The target is a bacterial DUF721 domain-containing protein, possibly a single domain of the full chain. Its site is a largely helical surface bordered by loops, and the binder is a 115-residue nanobody. All structures and changes in binding described here are computational predictions, and none has been checked by experiment.

Target sequence: MFEPAKNFMFTATSKYKLDDVAMGALICERTRRLIAADYPNFSALWAPLKFKSGSLTIRAQGSSGAELFMQTQTLLLKIQALDLPEKVEHIKIVKV

Starting nanobody: EVQLVESGGGLVQTGDSLRLSCAASGSTFNIAVMAWFRQAPGKQRELVARVTSKGSLVYADFAKVRFTISRDTAKQTVYLQMSSLRPEDTAVYYCAVVNGRNVYWGQGTQVTVSS

Co-folded model of the target and the binder:
């Protein structure tokens, strides 16, 4: 009679169990990379700052805030396509 | 390249229901997100709801109770079931998809809710 040894299993789903600080940093970094790829002229001007409760805050320098405002819906969809561990529901713009 | 065909808009009364449809065709190899947005006169376009290829859902606050998004993966079609319609739901409703890294927008379908 065969009784196989029980193997330790490390599940891939634990890869996304981050605390709130690490989760926010991940979402902001993924957004920063997306901005650099798809909006290169604005990558130094649009800075993801924080994520809380479905809200992603992006700081925009000077007049680039008007362009971010016009791009908000398209950028939101691109972010949602990144398959992030938390749902980004809207973008909040902070101008400087 | 993706083509979007929207249908189901129209004029309805307060309290009515309406079902919007949007079919995606063409190079639909990597549709990661299908979504509905709306734009009322003088307002910015706003998200109503979206569904991902893995079935993850987001609703705007105004839509959470009264609207239901769904997708038929075989037909690459997204639906928006709207119930208990109010005059403030009057808008052009836009289908949007993310296919690969590109975002495609439909031409929009008018929904008008009379009091």
């Amino acid at each position: 009679m065969f009784e196989p040894a029980k193997n330790f299993m490390f599940t891939a789903t634990s890869k996304y169990k981050l605390d709130d600080v690490a989760m926010g940093a991940l979402i902001c970094e993924r957004t920063r990379r997306l901005i650099a790829a798809d909006y290169p002229n604005f990558s130094a001007l649009w800075a993801p700052l924080k994520f809380k409760s479905g809200s992603l805050t992006i700081r925009a320098q000077g007049s680039s805030g008007a362009e971010l405002f016009m791009q908000t819906q398209t950028l939101l969809l691109k972010i949602q396509a990144l398959d992030l561990p938390e749902k980004v529901e809207h973008i909040k713009i902070v101008k400087v | 390249e993706v083509q979007l065909v929207e249908s189901g808009g129209g004029l309805v009364q307060t309290g009515d229901s309406l079902r919007l449809s949007c079919a995606a065709s063409g190079s639909t190899f990597n549709i990661a997100v299908m979504a509905w947005f709306r734009q009322a006169p003088g307002k910015q376009r706003e998200l109503v709801a979206r569904v991902t290829s893995k079935g993850s859902l987001v609703y705007a606050d105004f839509a959470k109770v009264r609207f239901t998004i769904s997708r038929d993966t075989a037909k690459q079609t997204v639906y928006l079931q709207m119930s208990s319609l109010r005059p403030e739901d009057t808008a052009v409703y836009y289908c949007a998809v993310v296919n690969g890294r590109n975002v495609y927008w439909g031409q929009g379908t008018q929904v008008t809710v009379s009091s």

Numbering is sequential along each chain. In the starting model, nanobody framework residues Phe37 and Trp105 lie against target Gln73 and Leu77. CDR3 covers target Thr74, Leu77, Lys78 and Ala81 and reaches Asp38, while CDR2 meets Gln80 and loop residues Asp83, Lys87 and Glu89. Every swap is in the nanobody, and each candidate is compared with the parent, the best design up to that point.

The first candidate carries Leu57Ile in CDR2, and predicted binding is essentially unchanged. Both residues hydrogen-bond to target Lys87 through their backbone, which plausibly makes the branching of the side chain unimportant. The parent keeps Leu57.

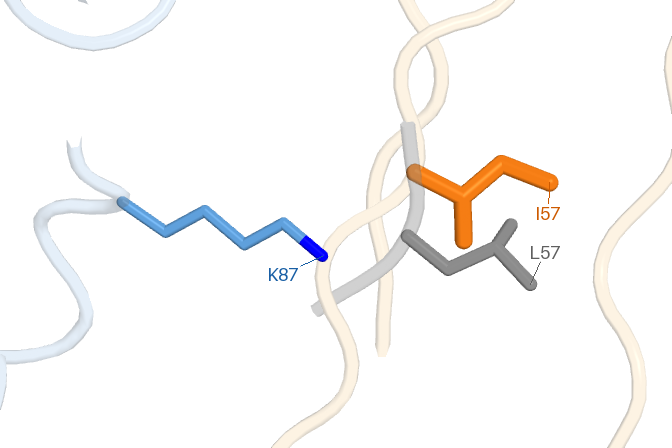
Leu57Ile beside target Lys87, with the old side chain in gray, the new one in orange and the target in blue. Dashes in these pictures mark polar contacts in a single prediction; the text goes by what most predictions agree on, which may be fewer bonds.

Leu57Ile combined with Arg101Trp in CDR3 ranks far lower. Arg101 forms a salt bridge with target Asp38 and a backbone hydrogen bond to Lys78, whereas the candidate cannot be placed reliably on the target. Since Leu57Ile alone is neutral, the likely cause is replacing a flexible cation with a bulky, uncharged ring.

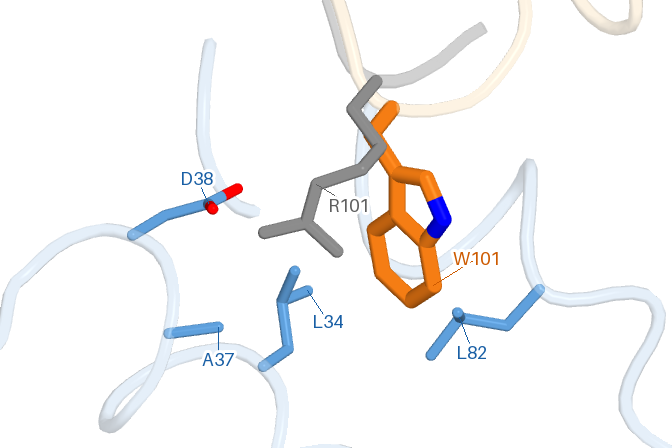
Arg101Trp with target Leu34, Ala37, Asp38 and Leu82.

For Arg50Gln in CDR2 with Val98Leu in CDR3, the predicted effect is strongly negative. In the parent, Arg50 rests on target Gln80 and Val98 on Leu77 and Ala81; the candidate has no dependable binding geometry. Glutamine loses reach and charge, and leucine may crowd the helix, but their effects cannot be separated.

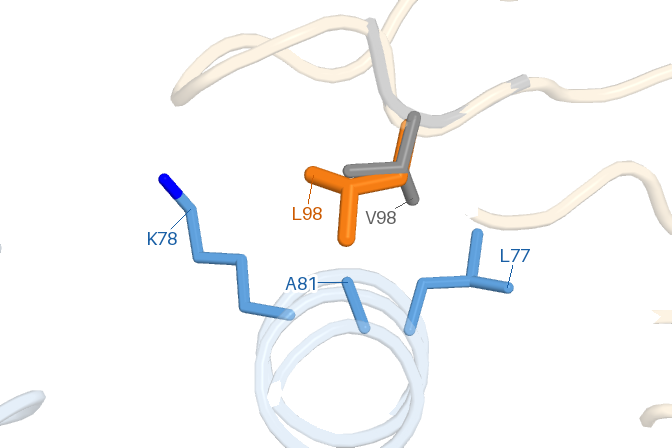
Val98Leu overlaid on the parent's pose, with target Leu77, Lys78 and Ala81.

Asn99Lys in CDR3 gives a poorer predicted binder. Asn99 has no persistent contact with the target, so no lost interaction explains why the lysine variant's placement is uncertain. An effect on loop shape or charge is possible.

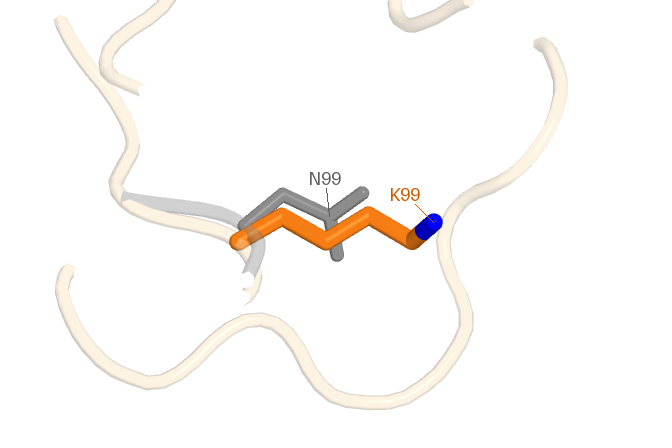
Asn99Lys, with no target residue near enough to show.

Ser56Asn in CDR2 is strongly disfavored by the calculation. Ser56 only grazes target Lys87, yet with asparagine the model settles on no clear arrangement. So light a contact explains little, though the loop may need a small residue here.

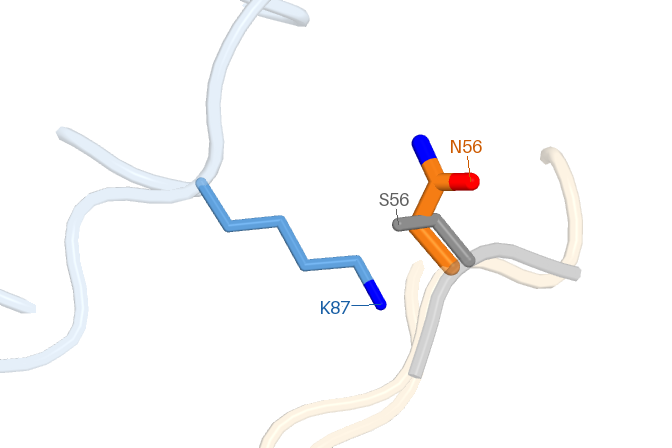
Ser56Asn beside target Lys87.

With Phe29Ser in CDR1 and Ala96Gly in CDR3, predicted binding is greatly improved. Position 29 stays clear of the target, and position 96 brushes target Leu77 both before and after. The changes appear elsewhere: nanobody Val33 gains contact with Gln80 and Thr52 with Asp83, Arg50 replaces Lys54 as the salt-bridge partner of Asp83, and Phe37 leaves Gln73. This suggests that the nanobody reseats itself, though neither swap can be credited alone. Both enter the new parent.

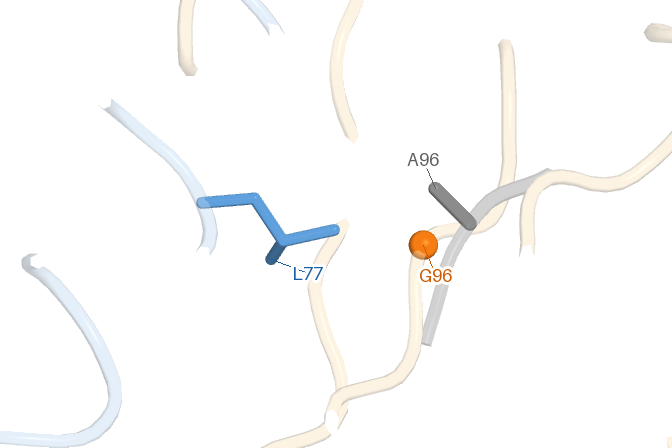
Ala96Gly beside target Leu77.

The candidate bearing Thr52His in CDR2 and Gly96Tyr ranks much lower. The parent's Thr52 lies against target Asp83 and its Gly96 skims Leu77, but the variant's orientation is unresolved. Either new ring could be too large for its space.

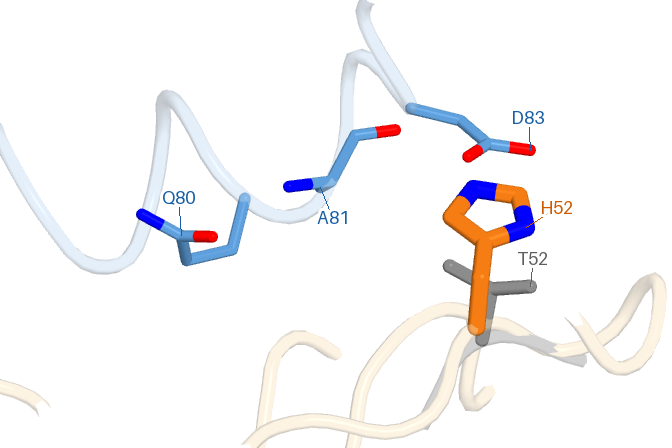
Thr52His overlaid on the parent's pose, with target Gln80, Ala81 and Asp83.

Tyr104Leu in CDR3 has a large negative predicted effect. The tyrosine's marginal contact with target Leu77 disappears, and the interface slips back toward its starting pattern. Nanobody Lys54 reclaims Asp83 from Arg50 and Thr52, Val33 leaves Gln80, and Phe37 returns to Gln73. The aromatic ring may therefore help by supporting the nanobody's shape.

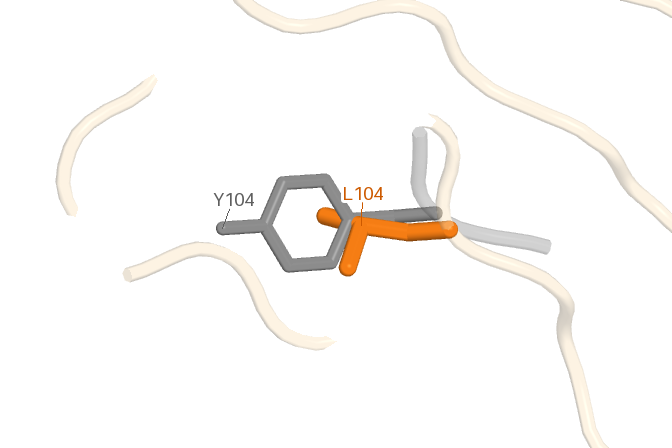
Tyr104Leu, with no target residue in drawing range.

Val33Glu in CDR1 together with Arg101Lys yields a far poorer predicted binder. Val33 sits on target Gln80 and Ala81, while Arg101 bonds to Asp38, Lys78 and the backbone of Ala37. No trustworthy complex emerges after the swaps. Glutamate may bury a charge, and lysine lacks arginine's broad hydrogen-bonding group; either could be responsible.

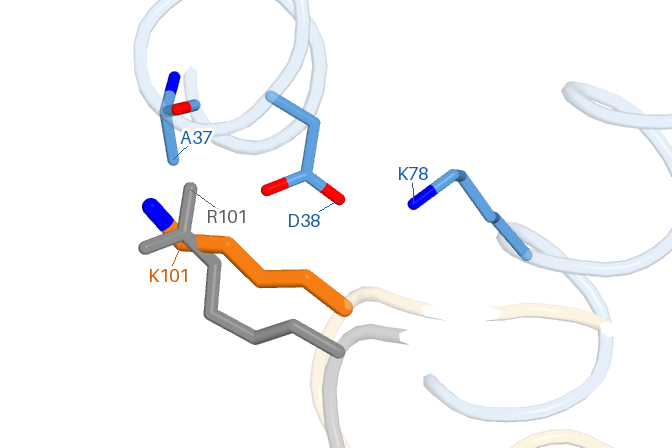
Arg101Lys overlaid on the parent's pose, with target Ala37, Asp38 and Lys78.

Arg50Lys sharply reduces predicted binding. The arginine lies along target Gln80 and pairs with Asp83, whereas the lysine variant finds no well-defined position. Positive charge alone appears insufficient, and the length and flat guanidinium group of arginine probably matter.

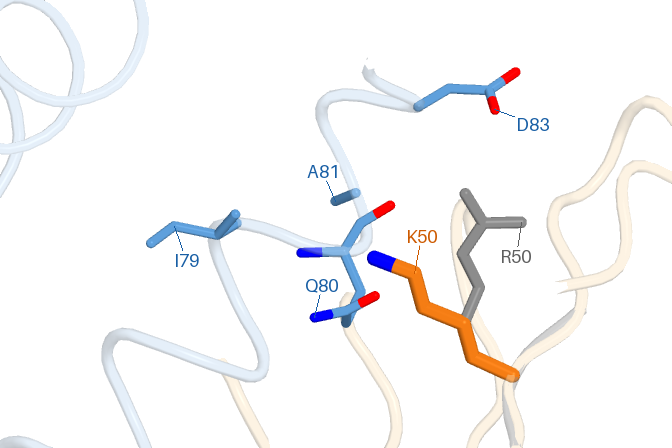
Arg50Lys overlaid on the parent's pose, with target Ile79, Gln80, Ala81 and Asp83.

Tyr59Leu in CDR2 is favored by the calculation. The backbone hydrogen bond to target Lys87 persists, and elsewhere nanobody Val103 loses contact with Leu77. These contacts do not account for the gain, which may reflect how CDR2 settles without the ring. Leu59 is carried forward.

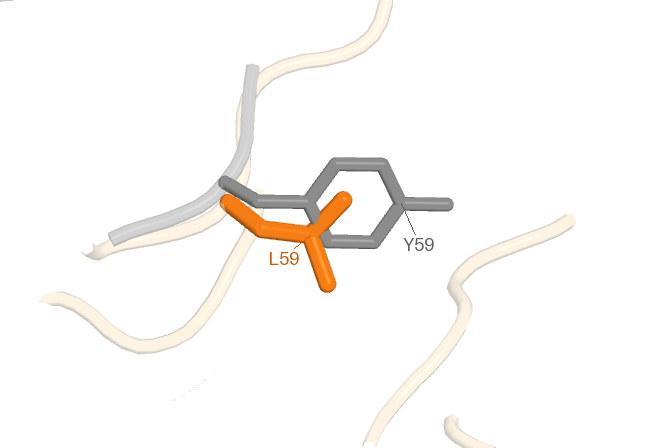
Tyr59Leu, with no target residue close enough to appear.

Gly96Tyr paired with Val97Pro in CDR3 ranks far below the parent. Both original residues lie at the fringe of target Leu77, and the candidate cannot be positioned with confidence. Tyrosine adds bulk, and proline removes a backbone hydrogen-bond donor and could distort the strand. Gly96Tyr has not been tested alone, so its share is uncertain.

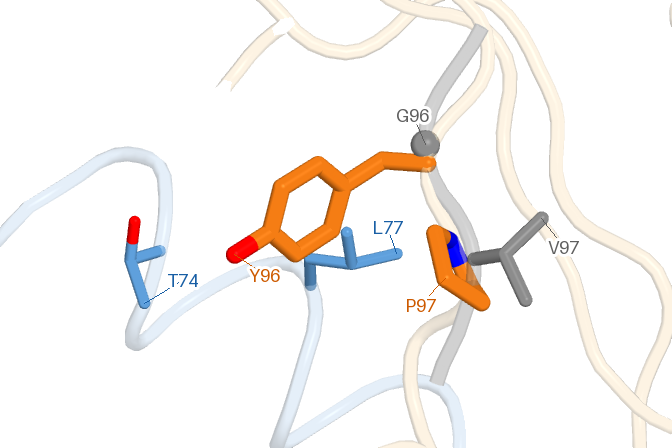
Gly96Tyr and Val97Pro overlaid on the parent's pose, with target Thr74 and Leu77.

For Arg50Tyr, predicted binding is greatly reduced. Tyrosine still leans on target Gln80 but loses arginine's hydrogen bond to it and the salt bridge to Asp83. Nanobody Leu59 and Asp61 also lose their bonds to the target loop bearing Lys87 and Glu89. New packing of nanobody Phe37 on Gln73, and of Leu47 and Val58 on Glu89, does not compensate. As with lysine, the result suggests that this spot needs arginine's combination of shape and polar bonding.

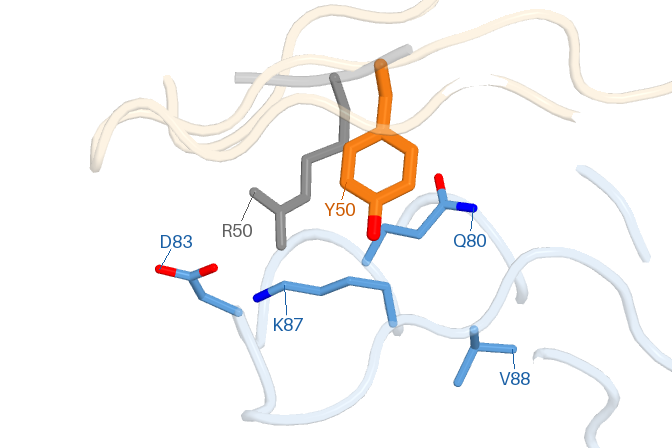
Arg50Tyr with target Gln80, Asp83, Lys87 and Val88.

Val103Ala in CDR3 gives a better predicted binder. Valine touches target Thr74 and Lys78, and alanine keeps only Lys78. Meanwhile nanobody Arg45 gains a hydrogen bond to Gln73, and Arg101 comes to rest on Ala37. The smaller side chain may let its neighbors approach the target more closely. This candidate becomes the parent.

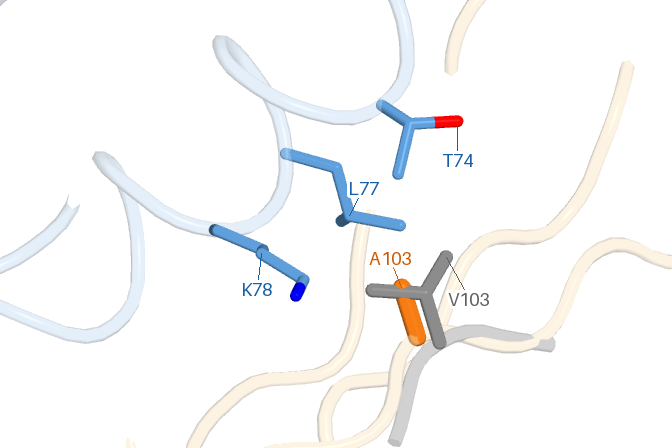
Val103Ala with target Thr74, Leu77 and Lys78.

The predicted effect of Ala103Asp is strongly negative. Alanine nestles against target Lys78, but the aspartate variant has no credible placement, despite the prospect of a charge pair. The position probably faces the hydrocarbon stem of the lysine, where a small nonpolar group fits and a carboxylate is costly to bury.

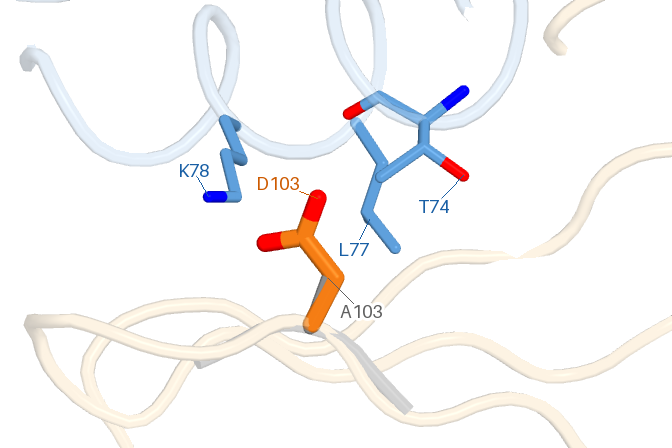
Ala103Asp overlaid on the parent's pose, with target Thr74, Leu77 and Lys78.

Thr52Ser with Val98Gln is heavily disfavored by the calculation. Thr52 now makes only glancing contact with target Gln80, while Val98 fits among Leu77, Lys78 and Ala81. How the candidate would sit is unclear. A longer, polar side chain on this nonpolar patch is a plausible cause, but the swaps are not separated.

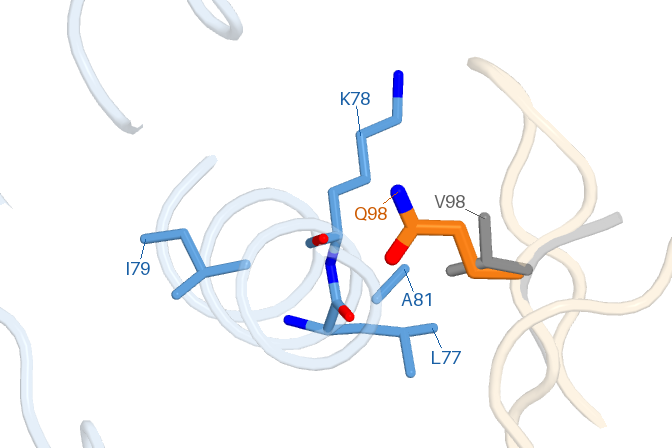
Val98Gln overlaid on the parent's pose, with target Leu77, Lys78, Ile79 and Ala81.

Leu59Gln leaves predicted binding about the same. Glutamine retains the backbone hydrogen bond to target Lys87, so the earlier gain at this position may owe more to removing tyrosine than to leucine's hydrophobicity. The parent keeps Leu59.

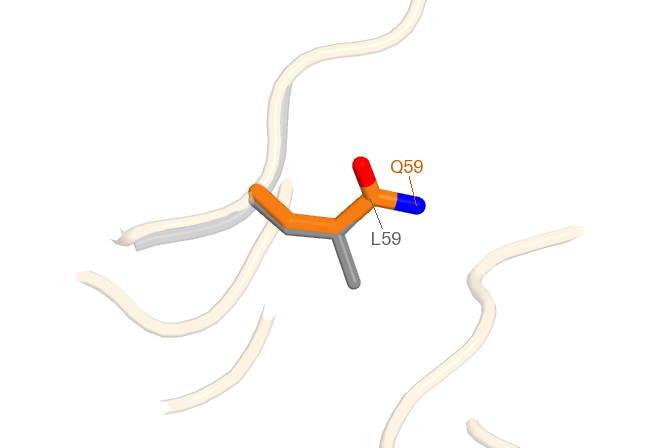
Leu59Gln, with no target residue near enough to draw.

The best design overall carries Phe29Ser, Tyr59Leu, Ala96Gly and Val103Ala. It ranks far higher than the starting nanobody in predicted binding, and its interface is modeled with confidence.

Final nanobody: EVQLVESGGGLVQTGDSLRLSCAASGSTSNIAVMAWFRQAPGKQRELVARVTSKGSLVLADFAKVRFTISRDTAKQTVYLQMSSLRPEDTAVYYCGVVNGRNAYWGQGTQVTVSS

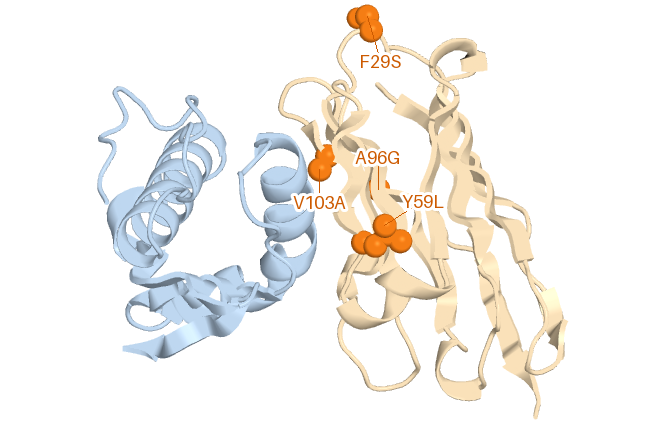
The whole final complex, with the target in pale blue, the nanobody in pale orange and the side chains that differ from the start as orange spheres.

For this target, the predictions favor close, mostly nonpolar packing along the helix from Gln73 to Ala81, with polar anchors around it. Nanobody Phe37, Trp105 and Val98 cover target Leu77, while Val33 and Leu47 meet Gln80, and a small Ala103 suits Lys78. Arginine is preferred at nanobody position 50, against target Gln80, although its salt bridge to Asp83 is absent from the final model. Arginine also appears preferred at 101, where it reaches target Ala37 and Asp38. Nanobody Arg45 hydrogen-bonds to target Gln73, and Asp61 pairs with Lys87. Positions 57 and 59, which bond through their backbone, tolerate some variation, with leucine or glutamine preferred to tyrosine at 59.

The calculations also favor keeping Ser29 and Gly96 together and retaining Ser56, Asn99 and Tyr104, despite their sparse contacts. They argue against lysine or tyrosine at 50, tryptophan at 101 and aspartate at 103. More tentatively, because the evidence comes from paired swaps, they disfavor added bulk at 52, 96 or 98, proline at 97, and charged or polar replacements for the valines at 33 and 98.